# Tuning a minibinder against an acyl-CoA thioesterase

The target is an acyl-CoA thioesterase from Salinibacterium, possibly one domain of it: MPGTYVVVVPLRWSDVDVNGHVNNARVATLLEEARVSWRSNAVIIDGIDSFGRSPFVASATTNYRRPVEYGSEFVVDVSIRAVGTSSYTMGFVARQSGQVVIDGSTVMVVVDDSGASRPLDQTERDYLERWAATGD

The starting design is a 68-residue minibinder: DDGMTKEEKAEKIFEDNFDEYIDQVERASKRVPRLLEKGIVTLDMALQMFKDIYDNFVYNVREEAKAL

In silico complex, binder last:
Amino acid sequence: MPGTYVVVVPLRWSDVDVNGHVNNARVATLLEEARVSWRSNAVIIDGIDSFGRSPFVASATTNYRRPVEYGSEFVVDVSIRAVGTSSYTMGFVARQSGQVVIDGSTVMVVVDDSGASRPLDQTERDYLERWAATGD
Amino acid sequence: DDGMTKEEKAEKIFEDNFDEYIDQVERASKRVPRLLEKGIVTLDMALQMFKDIYDNFVYNVREEAKAL
Repeated sequence: MPGTYVVVVPLRWSDVDVNGHVNNARVATLLEEARVSWRSNAVIIDGIDSFGRSPFVASATTNYRRPVEYGSEFVVDVSIRAVGTSSYTMGFVARQSGQVVIDGSTVMVVVDDSGASRPLDQTERDYLERWAATGD
Repeated sequence: DDGMTKEEKAEKIFEDNFDEYIDQVERASKRVPRLLEKGIVTLDMALQMFKDIYDNFVYNVREEAKAL
């Protein structure tokens, strides 16, 4: 169905710096909340139980396009940009009032019970492809 | 004009999104107890998922209603 998962991530006044903007260091936490929401949806709604185990974050890129303002909803579009053997790249575009404020990506590595990387199975691969990006 | 009044369009926006919200809540409610028992999700994850489902419903209605 959708190629993009949409989640509203609440902002807290304590995230705001002296300039009235959400501190860039706090953006990583907001984006993590969006990633966790996507994964929780995969498990709880879509039945992909193996995504209950937290993957490892191997790398992340964050582009700060506009200041993040307190007082407007911070809405994150999550998609899957690439699927590797043991990894997948989550893309995100965060908007406030229709304007892109943050975009970027995070590379996730799936792990087994011992914490070692493992190959994605076909169910996981098919599921990740459902969220393939429609373009930016 | 697509043959619907503004009021009919508003009703359809709410009804369609509410139907999706209910479907999501029912699916989550059906699965969460077993997922908790098996330790696949935490209580905090499950409760947050219900909040996310509701927040998305509100967001979608608001965004679609802007076109009225």

The site spans a helical stretch of the target, with greasy Val43, Ile44 and Ile45 near acidic Asp46 and Asp49, and strands bearing Val6, Val8 and Val75. The binder faces it with two helices and the loop between them. Residues below are the binder's unless called the target's. All structures and binding effects here are computed, and would need confirming by experiment.

## 1. Positions 24 and 55

Gln24, on the first helix, grazes the target's Ile45, and Asp55, on the second, grazes its Val8. With histidine in place of Gln24 and lysine in place of Asp55, does the binder hold on as well as before?

Prediction: Yes, and even better. His24 packs against Ile45, while Lys55 brushes the target's Val8 and Pro10. Both may offer these greasy residues more surface. This becomes the best design so far.

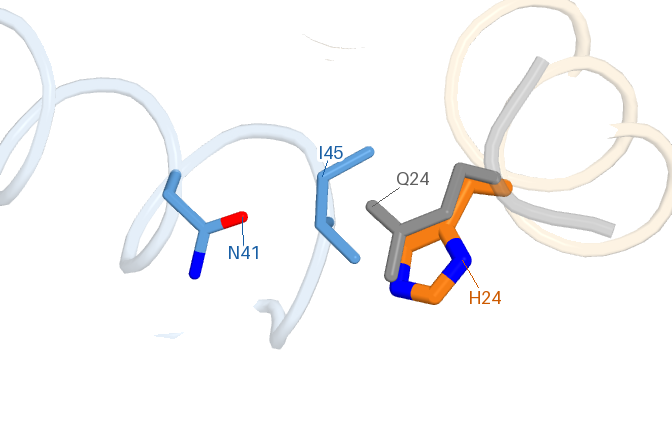
Histidine in place of Gln24 near the target's Asn41 and Ile45, with the old side chain gray, the new one orange and the target blue. Each close-up shows one of several predicted models, with close polar atoms joined by dashes; a bond that most other predictions lack is treated as absent in the text.

## 2. Positions 38 and 55

Lys38 has no steady partner, and Lys55 brushes the target's Val8 and Pro10. Do glutamate in place of Lys38 and aspartate in place of Lys55 make the binder less sticky?

Prediction: No, about equally sticky. Glu38 also finds no partner, and Asp55 only grazes Val8, so charge seems to matter little at these positions for now. Neither mutation is kept.

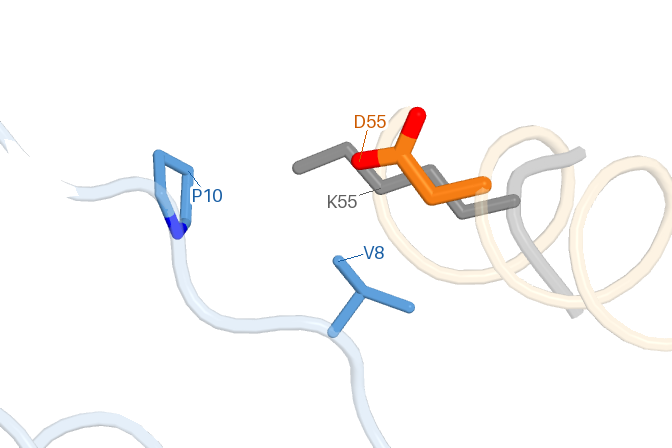
Aspartate in place of Lys55, with the target's Val8 and Pro10.

## 3. Positions 44 and 56

On the second helix, Asp44 makes no lasting contact and Asn56 skims the target's Tyr5, Val6 and Val7. Does alanine in place of each hurt binding?

Prediction: No, binding is essentially unchanged. Neither alanine touches the target steadily, but there is probably little to lose. The best design so far stands.

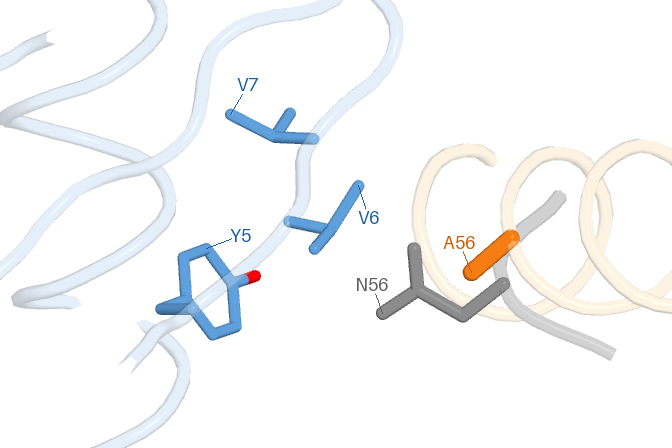
Alanine in place of Asn56, with the target's Tyr5, Val6 and Val7.

## 4. Positions 31, 46 and 49

Arg31 hydrogen-bonds to the target's backbone at Ile44 and Ile45. Ala46 grazes that Ile44, and Met49 rests on the target's Ser40, Asn41 and both isoleucines. Do asparagine in place of Arg31, valine in place of Ala46 and alanine in place of Met49 give the target a stronger partner?

Prediction: Yes, a stronger one. Asn31 makes the same backbone bonds with a shorter, less flexible side chain. Val46 grazes Ile44, and Ala49 packs on it. Arg27 gains packing on the target's Ile45 and Lys38 a salt bridge to its Asp49, though Val41 leaves its Val43. Smaller residues at 31 and 49 may let the helices settle better. All three mutations carry forward.

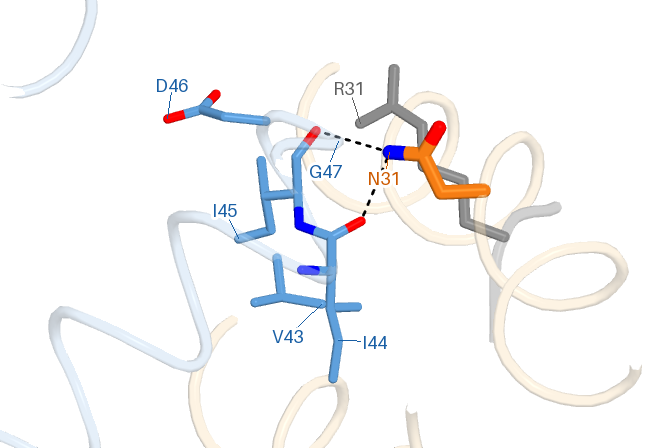
Asparagine in place of Arg31, with the target's Val43 through Gly47.

## 5. Positions 27 and 59

Arg27 lies on the target's Ile45 and pairs with its Asp46, while Tyr59 covers its Val6, Val8 and Val75. With lysine in place of Arg27 and serine in place of Tyr59, is the hold as good?

Prediction: No, the binder holds on less well. Lys27 keeps the packing but loses the salt bridge, and serine seems too small to reach the valines. Both mutations are dropped.

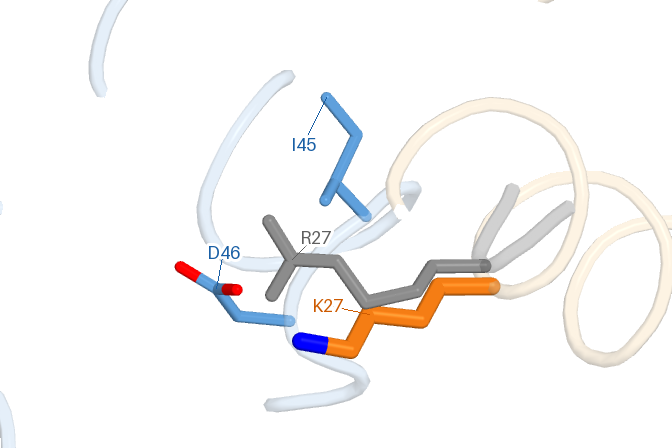
Lysine in place of Arg27, with the target's Ile45 and Asp46.

## 6. Positions 27 and 28

Next to Arg27 and its contacts with the target's Ile45 and Asp46, Ala28 lightly touches the target's Ile44 and Ile45. Does phenylalanine in place of both make the binder less sticky?

Prediction: Yes, far less sticky, and no reliable bound arrangement emerges. Two bulky rings may crowd the site, and neither can form a salt bridge. The design is set aside.

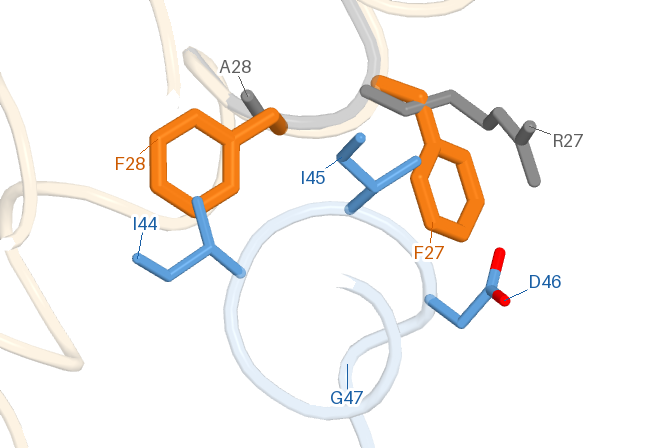
Phenylalanine in place of Arg27 and Ala28, laid onto the earlier design's pose beside the target's Ile44 through Gly47.

## 7. Positions 24 and 56

His24 packs on the target's Ile45, and Asn56 grazes its Val6. Do glutamine in place of His24 and alanine in place of Asn56 hurt binding?

Prediction: No, they help. The new residues touch the same partners, and the changes appear elsewhere. Arg27 gains a backbone hydrogen bond to Ile45, Ala28 packs on that residue, and Lys55 settles on the target's Val8, although Lys38 loses its salt bridge. Alanine favors helices and may help seat the binder, but it brings no gain in design 3, so the credit is uncertain. This is now the best design so far.

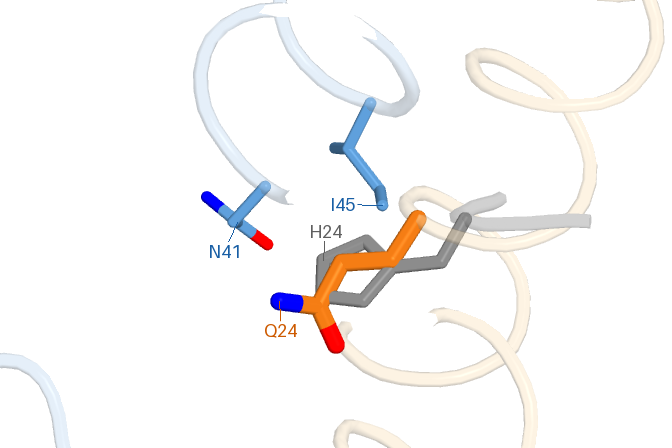
Glutamine in place of His24, with the target's Asn41 and Ile45.

## 8. Positions 34 and 59

Arg34 forms a salt bridge with the target's Asp49, and Tyr59 spans the three valines on the target's strands. Do lysine in place of Arg34 and methionine in place of Tyr59 make a stronger partner?

Prediction: No, a much weaker one, which is not kept. Lys34 loses the bridge, and Met59 reaches only Val6 and Val75. Keeping charge and greasiness is apparently not enough without the right reach and shape.

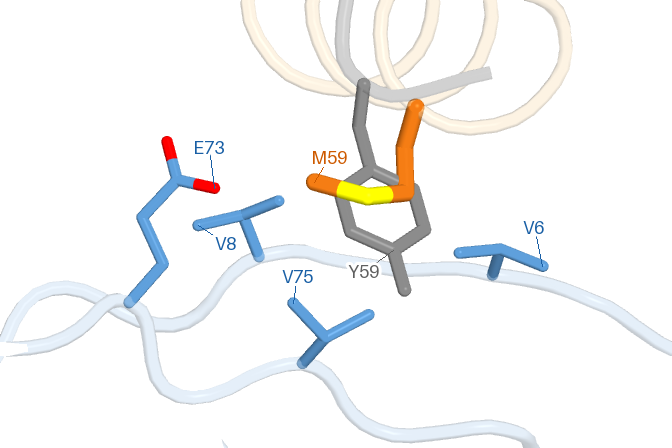
Methionine in place of Tyr59, with the target's Val6, Val8, Glu73 and Val75.

## 9. Positions 27 and 60

Arg27 now both packs on and hydrogen-bonds to the target's Ile45 while pairing with its Asp46. Asn60 skims the target's Val6. With phenylalanine in place of Arg27 and glutamine in place of Asn60, does the binder still hold as well?

Prediction: No, far less well. Phe27 only grazes Ile45, Gln60 has no steady contact, and Ala28 comes off the target's Ile44. Losing arginine's polar bonds is the likelier cause. Both mutations are discarded.

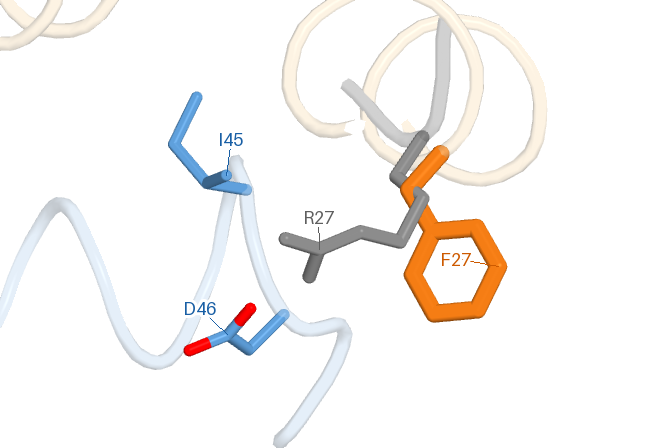
Phenylalanine in place of Arg27, with the target's Ile45 and Asp46.

## 10. Positions 31 and 59

Asn31 bonds to the target's backbone at Ile44 and Ile45, and Tyr59 sits on the target's valine patch. Do aspartate in place of Asn31 and histidine in place of Tyr59 reduce stickiness?

Prediction: Yes, greatly, so neither is kept. His59 still touches all three valines and Val41 regains the target's Val43, but Asp31 merely brushes its Gly47. Aspartate cannot donate hydrogen bonds to backbone carbonyls, and nearby acidic residues may repel it.

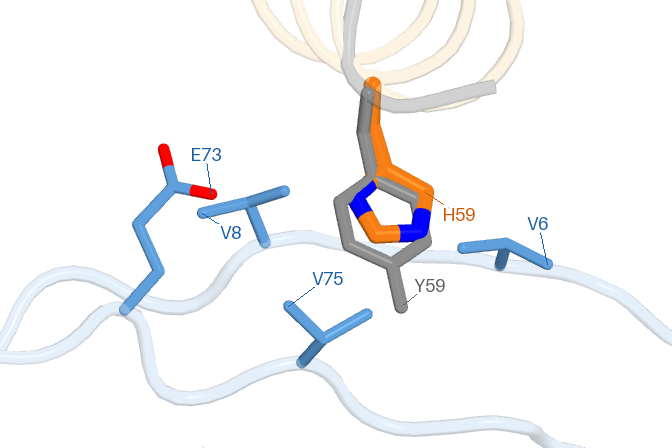
Histidine in place of Tyr59, with the target's Val6, Val8, Glu73 and Val75.

## 11. Positions 35, 55 and 59

Leu35 packs on the target's Val43 and Ile44, Lys55 on its Val8, and Tyr59 on all three strand valines. Do methionine in place of Leu35, valine in place of Lys55 and isoleucine in place of Tyr59 hurt binding?

Prediction: Yes, severely. Met35 trades Ile44 for the target's Gly47, Val55 stays on Val8, and Ile59 misses Val75. Arg27 also loses its backbone bond. The fit probably worsens, and valine and isoleucine suit helices less well. None carries forward.

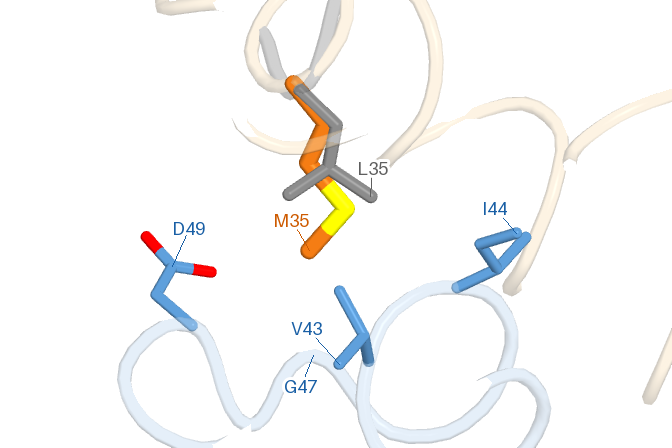
Methionine in place of Leu35, with the target's Val43, Ile44, Gly47 and Asp49.

## 12. Positions 46 and 52

Val46 grazes the target's Ile44, and Asp52 hydrogen-bonds to its Ser37. Do alanine in place of Val46 and asparagine in place of Asp52 give a stronger partner?

Prediction: No, a far weaker one. Ala46 still grazes Ile44, but Asn52 loses the bond, perhaps because an amide accepts it less readily than a carboxylate. Arg27's backbone bond and some packing by Ala28 and Lys55 go too. The best design so far stands.

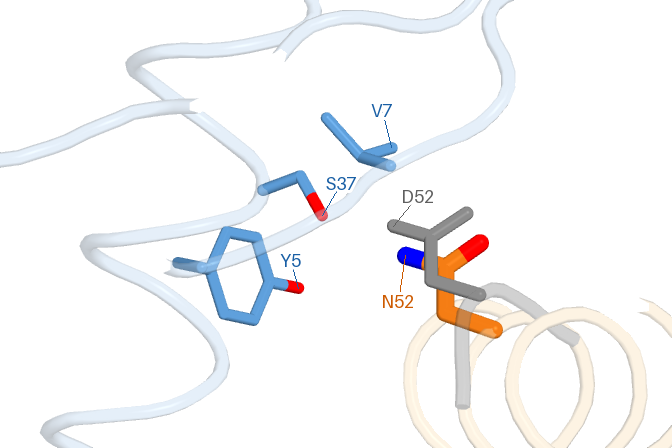
Asparagine in place of Asp52, with the target's Tyr5, Val7 and Ser37.

## 13. Positions 31 and 55

Asn31 grips the target's backbone at Ile44 and Ile45, and Lys55 rests on its Val8. Does the hold survive arginine in place of Asn31 and aspartate in place of Lys55?

Prediction: No, it weakens sharply. Asp55 still packs on Val8, but Arg31 lies on the target's Gly47 without the backbone bonds, and Arg27 loses its packing. Arginine makes those bonds in an earlier design, so its fit seems to depend on its surroundings. Both reversals are dropped.

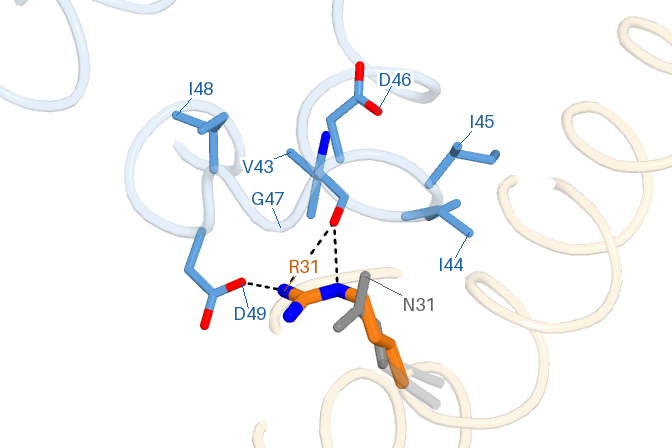
Arginine in place of Asn31, with the target's Val43 through Asp49.

## 14. Positions 46 and 59

Val46 lightly touches the target's Ile44, while Tyr59 covers the target's valine patch. Is the binder less sticky with lysine in place of Val46 and asparagine in place of Tyr59?

Prediction: Yes, much less. Lys46 grazes Ile44, and Asn59 reaches only the target's Val75. Lys38 regains its salt bridge, but Arg27 loses its backbone bond. A small polar residue probably leaves the patch poorly covered. Neither mutation stays.

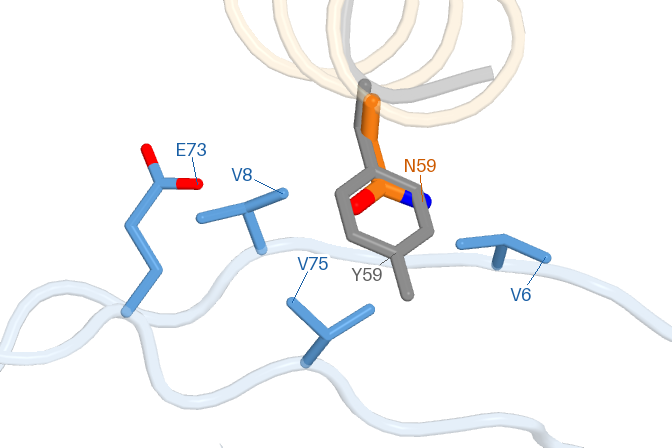
Asparagine in place of Tyr59, with the target's Val6, Val8, Glu73 and Val75.

## 15. Positions 31 and 52

Asn31 bonds to the target's Ile44 and Ile45, and Asp52 to its Ser37. Do serine in place of Asn31 and tyrosine in place of Asp52 hurt binding?

Prediction: Yes, heavily. Ser31 bonds only to Ile44. Tyr52 packs on the target's Val7, Glu33 and Ser37 and hydrogen-bonds to that glutamate, yet Ala28 lifts off both isoleucines. The large ring may win its contacts by displacing the binder. The design is not kept.

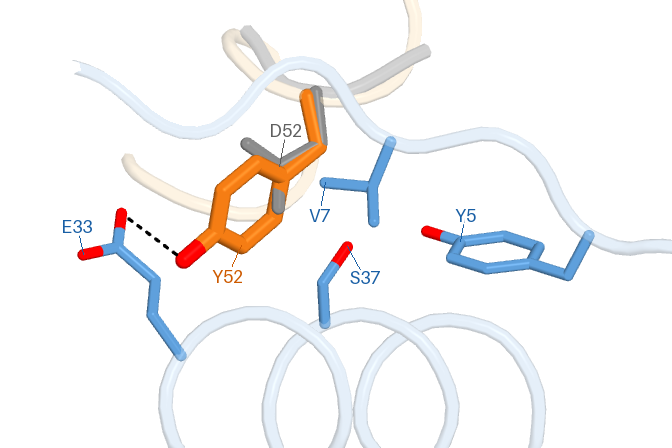
Tyrosine in place of Asp52, with the target's Tyr5, Val7, Glu33 and Ser37.

## 16. Positions 27, 45 and 52

Arg27 holds the target's Ile45 and Asp46, Met45 skims its Ser40 and Ile44, and Asp52 bonds to its Ser37. Do histidine in place of Arg27, glycine in place of Met45 and lysine in place of Asp52 make a stronger partner?

Prediction: No, a far weaker one, with no dependable placement on the target. Two polar anchors change at once, and glycine may loosen the second helix. All three are discarded.

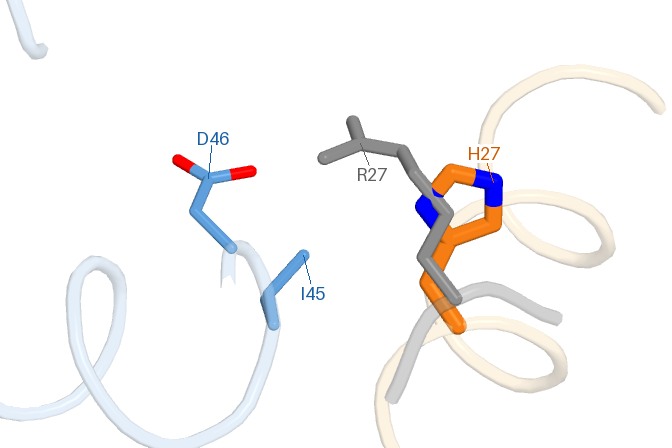
Histidine in place of Arg27, with the target's Ile45 and Asp46.

## 17. Positions 38 and 41

Lys38 brushes the target's Asp49, and Val41, in the loop, packs on its Ile44. With asparagine in place of Lys38 and glutamate in place of Val41, does the binder hold as well?

Prediction: No, far less well. Asn38 still brushes Asp49, but Glu41 finds no partner, probably because a charge suits Ile44 poorly. The binder seems to shift: Val32, Leu35 and Met45 gain contacts while Arg27 and Ala28 lose some. Neither mutation is adopted.

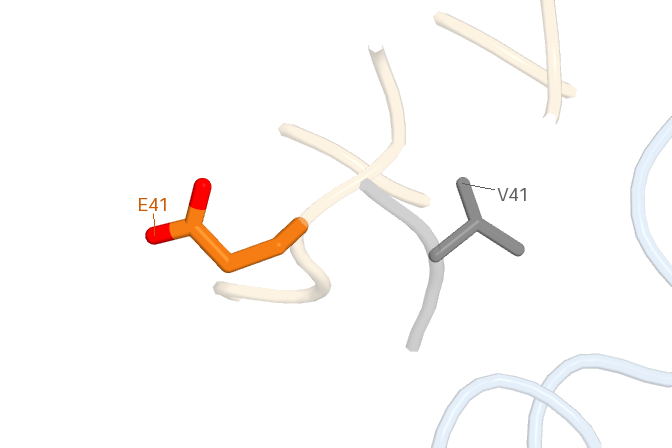
Glutamate in place of Val41, with the old binder laid onto the new pose and no target residue near enough to draw.

## 18. Positions 27 and 32

Arg27 engages the target's Ile45 and Asp46, and Val32 grazes its Ile44. Do lysine in place of Arg27 and histidine in place of Val32 lower stickiness?

Prediction: Yes, by a lot. Lys27 keeps only its packing, His32 makes no steady contact, and Ala28 leaves Ile44. Lysine's single amino group apparently cannot replace arginine's broad bonding tip. The best design so far is unchanged.

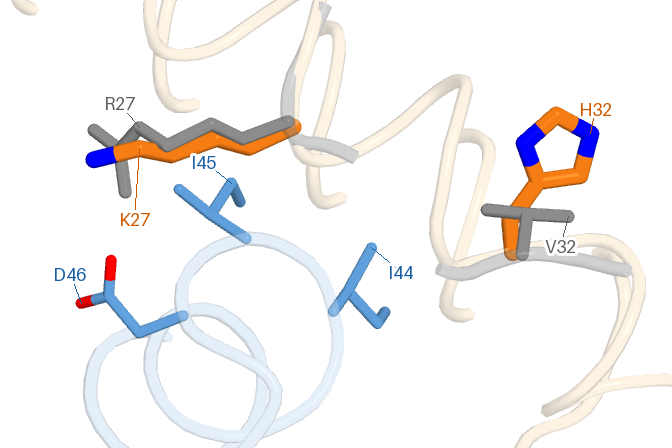
Lysine in place of Arg27 and histidine in place of Val32, with the target's Ile44, Ile45 and Asp46.

## 19. Positions 31 and 59

Asn31 bonds to the target's helical backbone, and Tyr59 covers its strand valines. Do methionine in place of Asn31 and leucine in place of Tyr59 hurt binding?

Prediction: Yes, greatly, and the binder's position becomes uncertain. Methionine cannot donate the hydrogen bonds, and leucine lacks the broad ring, so both contact patches probably suffer. Both are dropped.

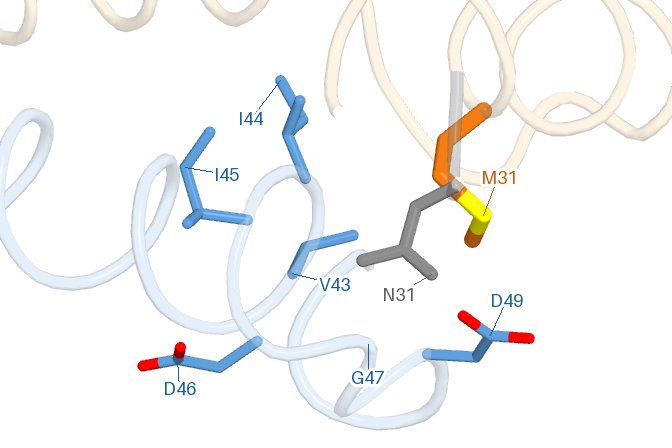
Methionine in place of Asn31, with the target's Val43 through Gly47 and Asp49.

## The resulting binder

Design 7 is the best overall: DDGMTKEEKAEKIFEDNFDEYIDQVERASKNVPRLLEKGIVTLDMVLQAFKDIYKAFVYNVREEAKAL

It differs from the start by Asn31, Val46, Ala49, Lys55 and Ala56. It is predicted to bind far better, with a confidently modelled interface.

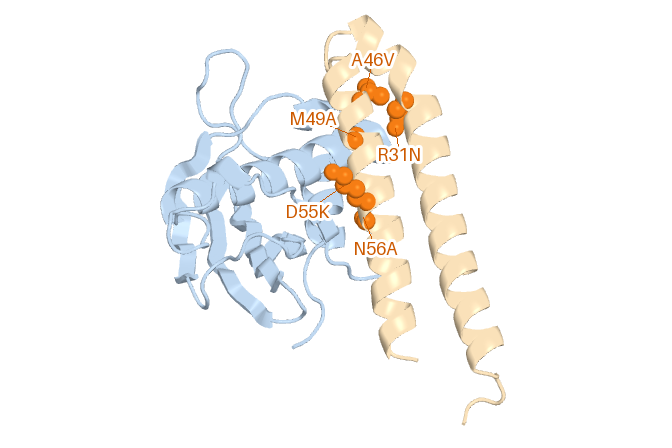
The whole final complex, with the target pale blue, the binder pale orange and the changed side chains as orange spheres.

## What does this target want from a binder?

Because the mutations come in groups, each position's role is an inference. On the first helix, the predictions favor arginine at 27 and asparagine at 31 to bond with the target's backbone around Ile44 and Ile45. Arg27 and Arg34 also pair with the target's Asp46 and Asp49. Small Ala28 and Ala49, with greasy Leu35 and Val41, enclose its Ile44.

On the second helix, they favor aspartate at 52 for the target's Ser37 and tyrosine at 59 across its three valines, with Lys55 on its Val8 and Arg62 paired with its Glu73. Positions 24, 38, 44 and 56 look more forgiving.

The predictions argue against bulky rings at 27 and 28, lysine for the arginines at 27 and 34, an acid at 31 or 41, and any of the tested substitutes for Asp52 or Tyr59.